# A nanobody at the surface of a ribonuclease P protein

An arginine on a loop marks one side of this site on the ribonuclease P protein component of a Clostridiales bacterium. Nearby lie strand valines, exposed tyrosines and several lysines, a mixture of hydrophobic surface and positive charge.

The target sequence, possibly a single domain of the protein: MKINTIRENHLFTRTYKKGKTSVQKPLVVYFLKDSRRSTGLRVGLTVNKKLGGAVERNRVRRILREAFRTIVLAYPELQQSGGLMIIVARSAAFGSQVKTQDMTVALKRALENLGLV

The starting nanobody, 124 residues long: QVQLQESGGGLVQAGGSLKLSCTASGLTDDILGMGWFRQIARKKREFVASIHEDGSLINYLDSVKGRFIISRDDAKNTLYLQMNSLKPEDTAVYYCAASNRGYYMTSESDFKYWGQGTQVTVSS

The two are predicted to dock like this:
């Protein structure tokens, strides 16, 4: 499965400034709808360096990526949503008991609150 | 709902120091950052400082940079503003504010919850 990513710094900035937010305990989602009907959803997954060492951050990044893939498999139309999405891990995501399913539940709830699933 | 309670204001001579505190209570899970604003009499409320929930992304108003230090104590759910080298023009009501945005927290519109304010008066 192919996930289109945000690569441009100015698109991250715009999404953070103008996007709608949905805050969950282990993550926050920023979503900015593209009114020009772009070619679908572009996604950034971010984990702040201050939250943990490289091993811990890579684990959280993997869990986030797997959670997003799980949701896209269940709701494939999500990738046709025109816009920019940033999913940011919060400190609670670094708990040793936090697993992919926990992040999947949180991410699904955030997307429901934003009306995307 | 989130409630913010400031404390630590008062009267101080120019060149002195004060430390403001702000305790957040209630449903605080959606707070991604906090900050301080101030309102000088008869003027618009202006941004002073902000900090992300993880202690990063610190911003300061240029005129207070180097004199004011924003910090958090996560265990106490408390925001601080250490104000050093105070000047009469720092006299204002200082407001604690909390944001559900987390990034680029420098405008009033970036903050959702507000305290009632604490007076700081700097005498010459």
């Amino acid at each position: 499965m192919k996930i289109n990513t945000i690569r441009e710094n100015h698109l991250f900035t715009r999404t953070y400034k103008k996007g709608k937010t949905s805050v969950q305990k282990p993550l926050v989602v920023y979503f900015l709808k593209d009114s020009r009907r772009s070619t679908g959803l572009r996604v950034g997954l971010t984990v702040n360096k201050k939250l943990g060492g490289a091993v811990e951050r890579n684990r959280v990044r993997r869990i986030l990526r797997e959670a997003f893939r799980t949701i896209v498999l269940a709701y494939p139309e999500l990738q046709q949503s025109g816009g920019l999405m940033i999913i940011v891990a919060r400190s609670a995501a670094f708990g040793s008991q936090v697993k992919t399913q926990d992040m999947t539940v949180a991410l699904k709830r955030a997307l429901e609150n934003l009306g995307l699933v | 709902q989130v409630q913010l309670q400031e404390s630590g204001g008062g009267l101080v001579q120019a060149g002195g120091s004060l430390k403001l505190s702000c305790t957040a209570s209630g449903l605080t899970d959606d707070i991604l950052g906090m900050g301080w604003f101030r309102q000088i009499a008869r003027k618009k409320r202006e941004f002073v400082a902000s900090i992300h929930e993880d202690g990063s992304l610190i911003n300061y108003l240029d005129s207070v940079k180097g004199r004011f230090i924003i910090s958090r104590d996560d265990a106490k759910n408390t925001l601080y503003l250490q104000m050093n080298s105070l000047k009469p023009e720092d006299t204002a009501v200082y407001y604690c504010a909390a944001s559900n945005r987390g990034y680029y927290m420098t405008s009033e519109s970036d903050f959702k919850y507000w305290g009632q304010g604490t007076q700081v008066t700097v005498s010459s």

Every structure and binding outcome here was computed, and none was measured. Numbering runs sequentially along each chain and follows no antibody scheme.

In the starting model, target Arg90 formed a salt bridge with binder Glu53 and hydrogen bonds with the backbone of binder Asp29 and Ile31. The nanobody's first binding loop, CDR1, covered target Val23 and Val28, while CDR2 met Asn48 and Lys50. CDR3 lay against target Thr13, Tyr16, Lys17 and Tyr30.

A script chose the substitutions, all in the binder. Each candidate was made from, and compared with, the best design up to that point, called the parent sequence.

## 1. Position 32

The CDR1 substitution p.Leu32Gln was predicted to weaken binding. Leucine had rested on target Val23, Val28 and Arg90. Glutamine kept the valines and hydrogen-bonded to target Tyr30, but lost Arg90. Its polar amide probably suited this hydrophobic patch less well, despite the new bond. Leucine was retained.

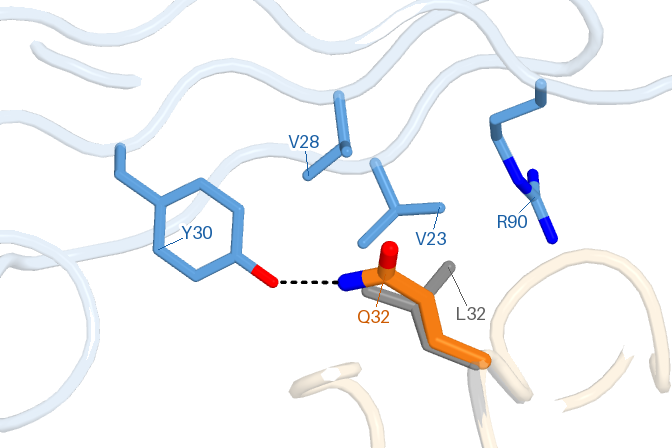
The p.Leu32Gln substitution beside target Val23, Val28, Tyr30 and Arg90, with the old side chain gray, the new one orange and target residues blue. Each close-up shows one of several predicted models, with close polar atoms joined by dashes; the description keeps to bonds found in a majority of the models.

## 2. Positions 100 and 103

Combining p.Asn100Ser and p.Tyr103Asp in CDR3 gave a much poorer predicted binder. Asn100 had only grazed target Thr21 and Val23, whereas Tyr103 had packed against target Tyr16 and Tyr30. The candidate could not be placed reliably. A short carboxylate seems ill suited to those rings, although the two substitutions were not separated.

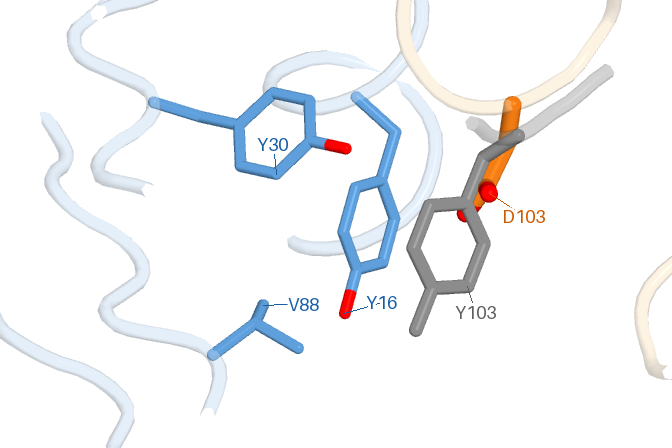
The p.Tyr103Asp substitution with target Tyr16, Tyr30 and Val88.

## 3. Positions 102 and 103

For p.Gly102Ser with p.Tyr103Pro, the predicted effect was negative. Glycine had lightly brushed target Tyr30; serine hydrogen-bonded to the backbone of target Tyr16, and proline still met both tyrosines. However, binder Arg101 lost its bonds to those same tyrosines, and binder Leu32 left target Val28. Either substitution could have reshaped CDR3.

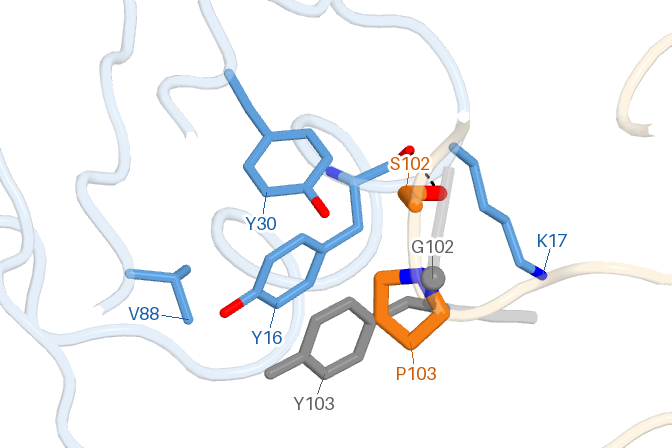
The p.Gly102Ser and p.Tyr103Pro substitutions near target Tyr16, Lys17 and Tyr30.

## 4. Positions 101 and 104

The CDR3 pair p.Arg101Tyr and p.Tyr104Lys was predicted to impair binding. Arg101 had hydrogen-bonded to the target backbone at Tyr16, Lys17 and Gly19, while Tyr104 had bonded to Thr13 and lain across Thr13, Tyr16 and Lys17. Both replacements made only glancing contact. Lys104 also brought positive charge near target Lys17, a plausible further cost.

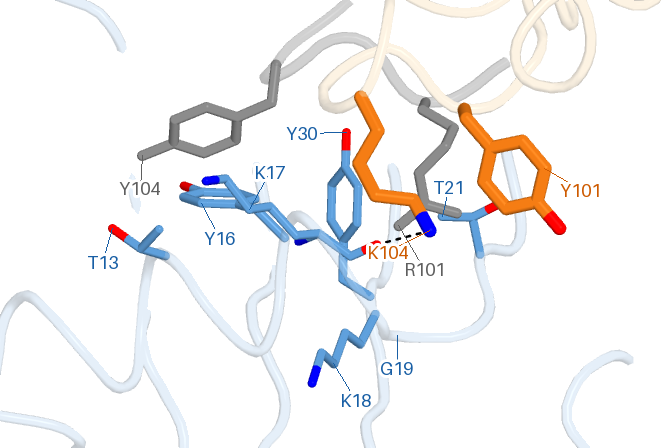
The p.Arg101Tyr and p.Tyr104Lys substitutions among target Thr13, Tyr16, Lys17, Gly19 and Thr21.

## 5. Position 56

In CDR2, p.Ser56Asn was predicted to improve binding. Serine had hydrogen-bonded to target Asn48 and packed against Lys50; asparagine gave up that bond and packed against both. Farther away, the backbone of binder Gly102 gained a hydrogen bond to target Thr21, while binder Arg101 released the Tyr16 and Gly19 backbone and binder Leu32 left Arg90. The benefit may therefore have come from a resettling of the whole interface. This candidate became the parent sequence.

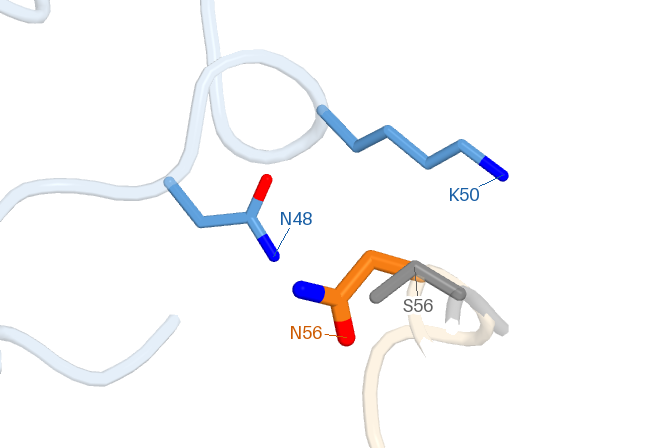
The p.Ser56Asn substitution beside target Asn48 and Lys50.

## 6. Position 104

Removing a hydroxyl through p.Tyr104Phe yielded a poorer predicted binder. Both rings packed against target Thr13, Tyr16 and Lys17, and the parent sequence no longer showed the Thr13 hydrogen bond, so local contacts did not explain the result. Elsewhere, binder Leu32 and Arg101 recovered earlier contacts, but the backbone bonds from binder Ile31 to target Arg90 and from binder Gly102 to target Thr21 disappeared. Tyrosine stayed.

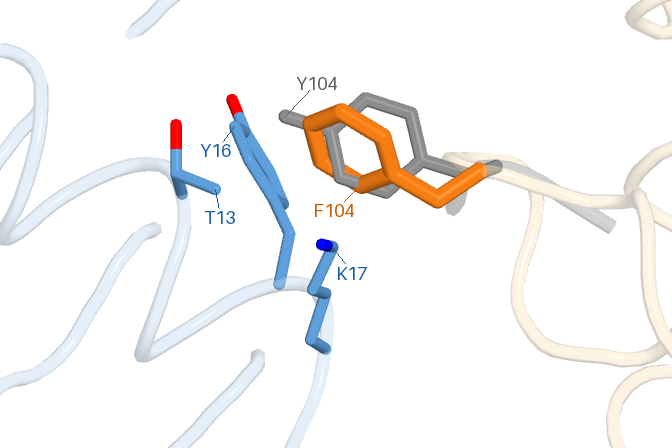
The p.Tyr104Phe substitution against target Thr13, Tyr16 and Lys17.

## 7. Positions 30 and 100

Together, p.Asp30Ser and p.Asn100Tyr were predicted to be highly damaging. Binder Asp30 had packed against target Val23, which the smaller serine scarcely reached. Tyr100, like asparagine, only skimmed target Thr21 and Val23, so its bulk added little. The backbone bonds of binder Ile31 and Gly102 to target Arg90 and Thr21 were again lost.

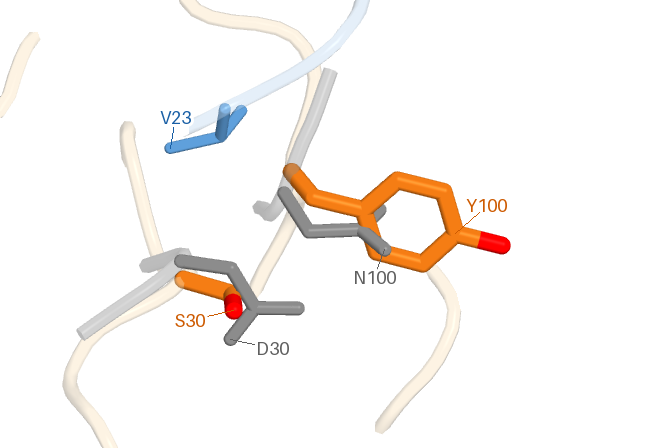
The p.Asp30Ser and p.Asn100Tyr substitutions with target Val23.

## 8. Positions 32 and 104

The predicted effect of p.Leu32Tyr with p.Tyr104Trp was strongly negative. Leucine had covered target Val23 and Val28, and tyrosine had covered target Thr13, Tyr16 and Lys17. With both side chains enlarged, no dependable pose emerged. Crowding at either position was a possible cause.

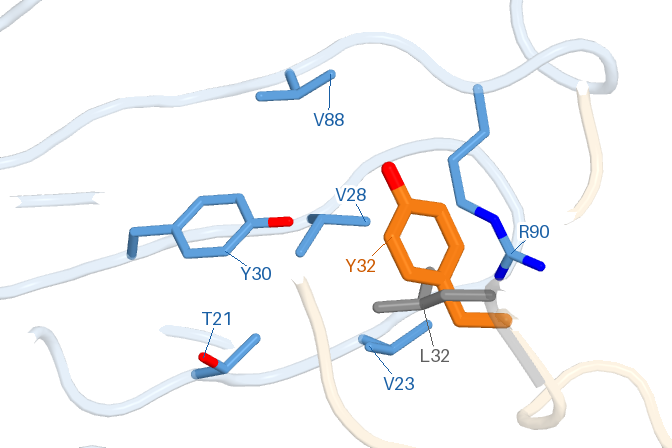
The p.Leu32Tyr substitution near target Val23, Val28, Tyr30 and Arg90.

## 9. Position 31

On its own, p.Ile31Met in CDR1 was predicted to weaken binding greatly. Isoleucine had bonded to target Arg90 through its backbone, whereas methionine was left in marginal contact. Binder Gly102 also lost its bond to target Thr21. The branched isoleucine may have held the loop in shape, showing how a side chain could matter without itself packing on the target.

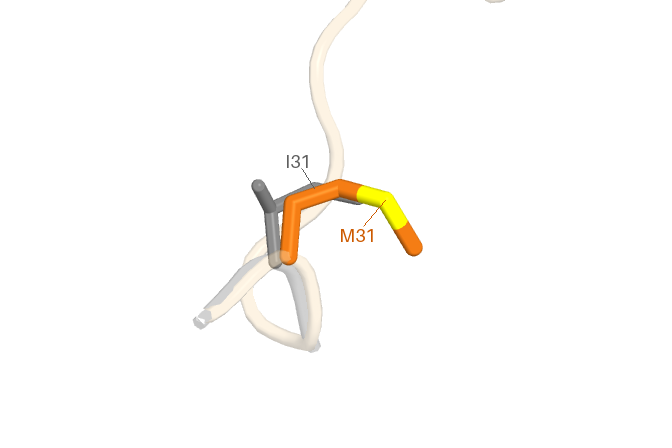
The p.Ile31Met substitution, with no target residue near enough to be drawn.

## 10. Positions 54 and 104

The candidate carrying p.Asp54Glu and p.Tyr104Glu was a far poorer predicted binder. In CDR2, the longer Glu54 kept aspartate's packing on target Leu51 but missed its hydrogen bond to Asn48. Glu104 exchanged tyrosine's broad packing for a salt bridge with target Lys17. Binder Gly102 and Tyr103 also lost target Thr21 and Tyr30, respectively. An exposed charge pair, which competes with water, apparently could not repay these losses.

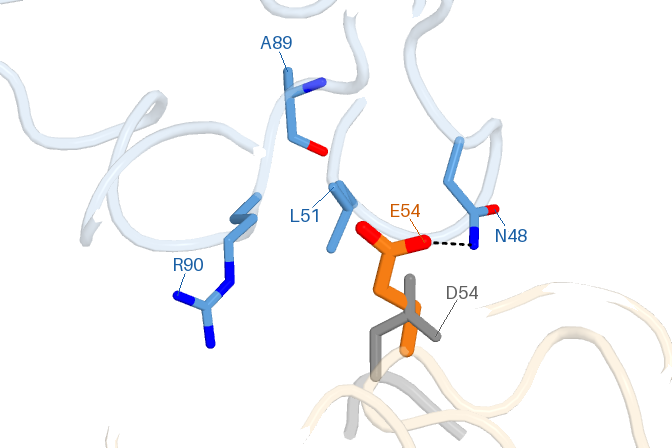
The p.Asp54Glu substitution near target Asn48, Leu51 and Arg90.

## 11. Positions 29 and 32

Introducing p.Asp29Glu and p.Leu32Trp into CDR1 was predicted to impair binding severely. Asp29 had lain against target Lys25 with its backbone bonded to Arg90, and Leu32 had sat on the target valines. The new arrangement was too uncertain to interpret. As in candidate 8, a large ring at position 32 may not have fitted, but the accompanying substitution prevented a firm conclusion.

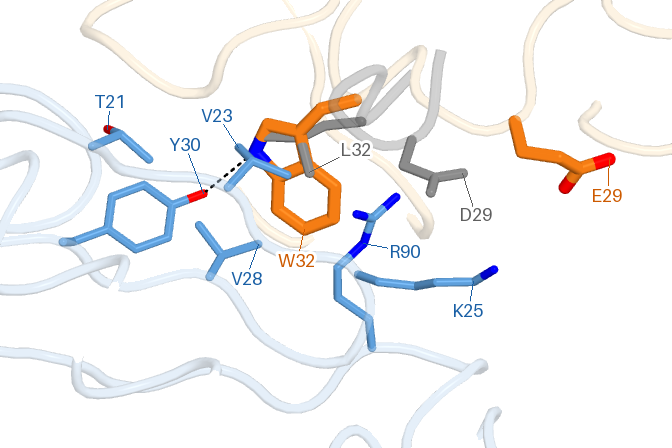
The p.Asp29Glu and p.Leu32Trp substitutions around target Val23, Lys25, Val28 and Arg90.

## 12. Positions 32 and 101

With p.Leu32Asp and p.Arg101Lys, the predicted effect was markedly negative. In the parent sequence, leucine met target Val23 and Val28, and arginine packed against target Thr21. No credible pose was found for the candidate. Placing a carboxylate on the valines would probably be costly, though lysine may also have contributed.

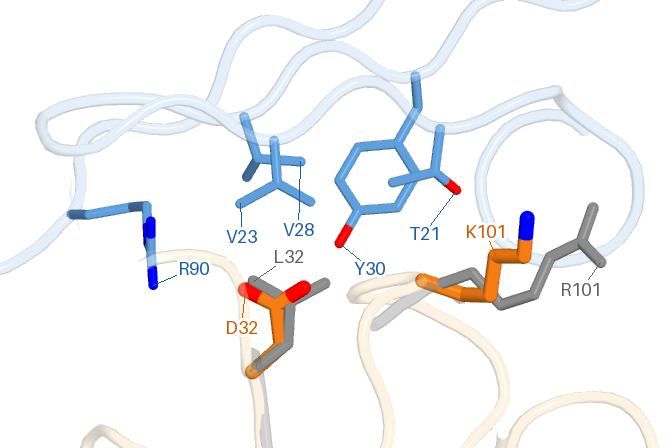
The p.Leu32Asp and p.Arg101Lys substitutions, overlaid on the parent's pose, with target Thr21, Val23, Val28 and Tyr30.

## 13. Positions 32 and 56

The combination of p.Leu32Ile and p.Asn56Gln was predicted to be advantageous. Ile32 kept target Val23 but no longer packed on Val28, and Gln56 kept target Lys50 but left Asn48. These reduced contacts did not account for the gain. Both substitutions preserved the chemical character of their positions, and neither could be credited alone. Both passed into the new parent sequence.

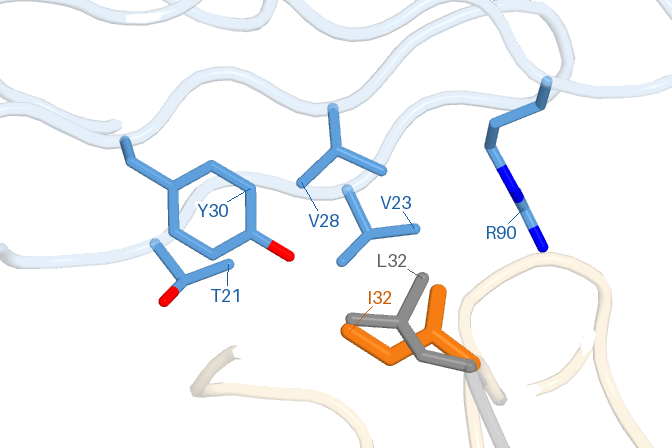
The p.Leu32Ile substitution near target Val23, Val28, Tyr30 and Arg90.

## 14. Positions 102 and 104

In CDR3, p.Gly102Pro with p.Tyr104Pro was predicted to be very damaging. The glycine backbone had hydrogen-bonded to target Thr21 and Tyr30, and tyrosine had covered target Thr13, Tyr16 and Lys17. The model gave no trustworthy placement. Proline lacks an amide hydrogen and restricts the backbone, so the pair probably disrupted the loop as well as removing an aromatic face.

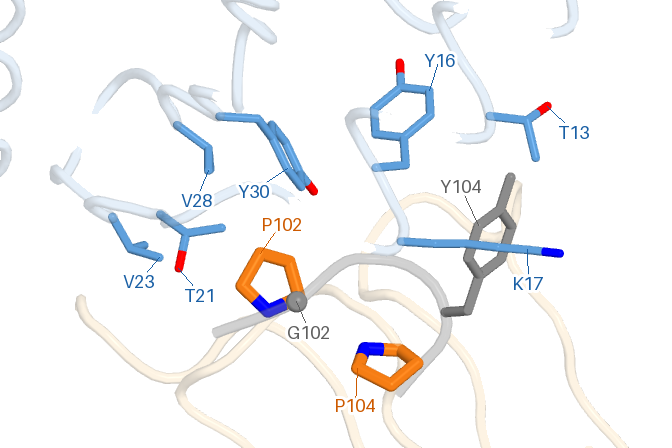
The p.Gly102Pro and p.Tyr104Pro substitutions with target Thr13, Tyr16, Lys17, Thr21 and Tyr30.

## 15. Position 103

The substitution p.Tyr103Ile produced a much poorer predicted binder. Isoleucine still packed against target Tyr16 and Tyr30, but neighboring Gly102 lost its bonds to target Thr21 and Tyr30, and binder Ile31 lost its bond to target Arg90. A shorter side chain branched near the backbone may have shifted the loop. Hydrophobic contact alone seemed insufficient.

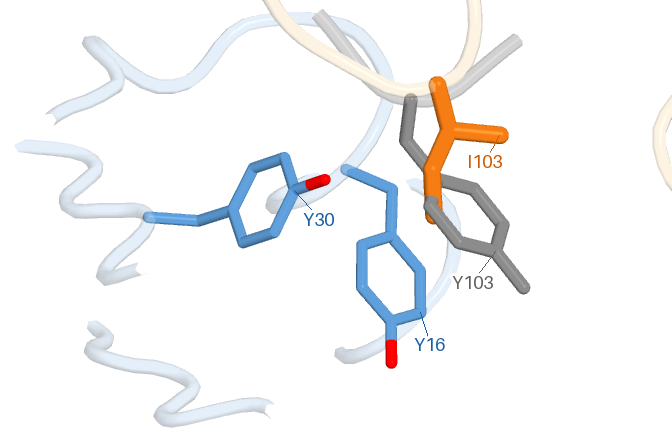
The p.Tyr103Ile substitution beside target Tyr16 and Tyr30.

## 16. Position 103

The substitution p.Tyr103Arg was predicted to be tolerated, with essentially no change in binding. Arginine packed against target Tyr16 and Tyr30 as tyrosine had, leaving other contacts intact. Its reach and flat guanidinium group, which can stack on aromatic rings, may have supplied what aspartate, proline and isoleucine lacked. With no clear gain, the parent sequence kept tyrosine.

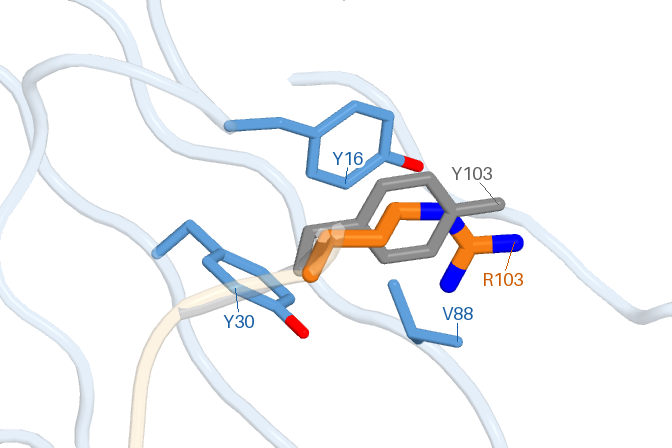
The p.Tyr103Arg substitution with target Tyr16, Tyr30 and Val88.

## 17. Positions 53 and 103

Pairing p.Glu53Asp with p.Tyr103Ile was predicted to weaken binding sharply. Glu53 had formed the salt bridge with target Arg90, and Tyr103 had met the target tyrosines; the candidate's pose was unresolved. Aspartate might fall short of the arginine, but p.Tyr103Ile alone already carried a large predicted penalty, leaving the effect at position 53 unknown.

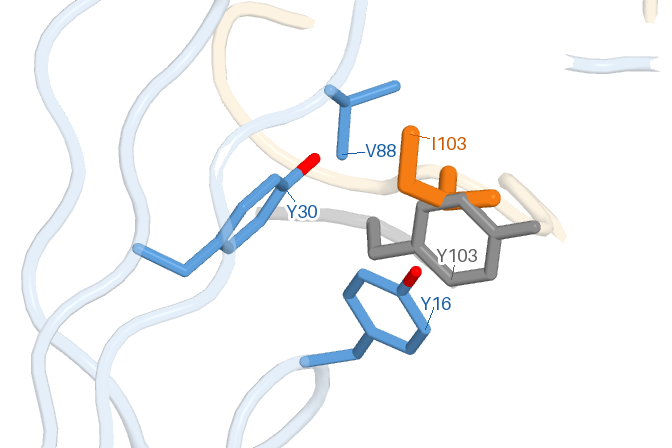
The p.Tyr103Ile substitution near target Tyr16, Tyr30 and Val88.

## 18. Position 102

For p.Gly102Arg, the predicted effect was heavily negative. Glycine had bonded to target Thr21 and Tyr30 through its backbone, and with arginine the complex could not be modelled with confidence. Such a close approach probably left little room for a side chain, consistent with the poorer predictions for the serine and proline candidates.

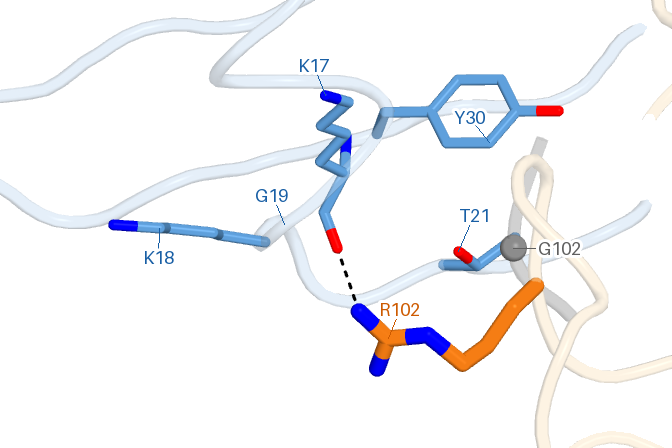
The p.Gly102Arg substitution among target Lys17, Gly19, Thr21 and Tyr30.

## The resulting design

Candidate 13 was the best overall, a far better predicted binder than the starting nanobody, with a confidently modelled interface. It differed from the start by p.Leu32Ile and p.Ser56Gln, the latter reached by way of asparagine.

Its sequence: QVQLQESGGGLVQAGGSLKLSCTASGLTDDIIGMGWFRQIARKKREFVASIHEDGQLINYLDSVKGRFIISRDDAKNTLYLQMNSLKPEDTAVYYCAASNRGYYMTSESDFKYWGQGTQVTVSS

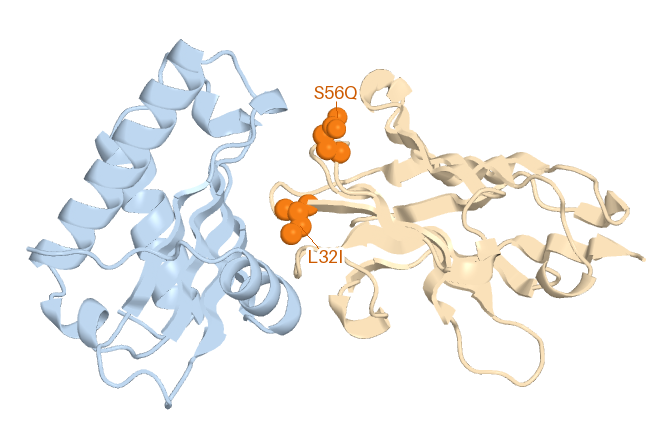
The final complex, with the target pale blue, the binder pale orange and side chains that differ from the start shown as orange spheres.

## What the target asked of a binder

Around target Arg90, the predictions favored keeping binder Glu53 for the salt bridge, and Asp29 and Ile31 for their backbone bonds. Target Val23 was best met by binder Asp30 and a medium-sized aliphatic residue at position 32. Toward target Asn48 and Lys50, the preferred designs kept Asp54 and carried an amide side chain at position 56.

In CDR3, the predictions favored Arg101 and Gly102 against target Thr21, a long side chain with a flat end (tyrosine or arginine) at 103 against target Tyr16 and Tyr30, and tyrosine at 104 across target Thr13, Tyr16 and Lys17.

They disfavored glutamine at binder position 32, methionine at 31, arginine at 102, isoleucine at 103 and phenylalanine at 104. Large rings or a negative charge at 32, charges at 104 and prolines in CDR3 also fared poorly, though only in paired substitutions. Overall, the models favored preserving the backbone hydrogen bonds to target Arg90 and Thr21 over adding an isolated polar contact.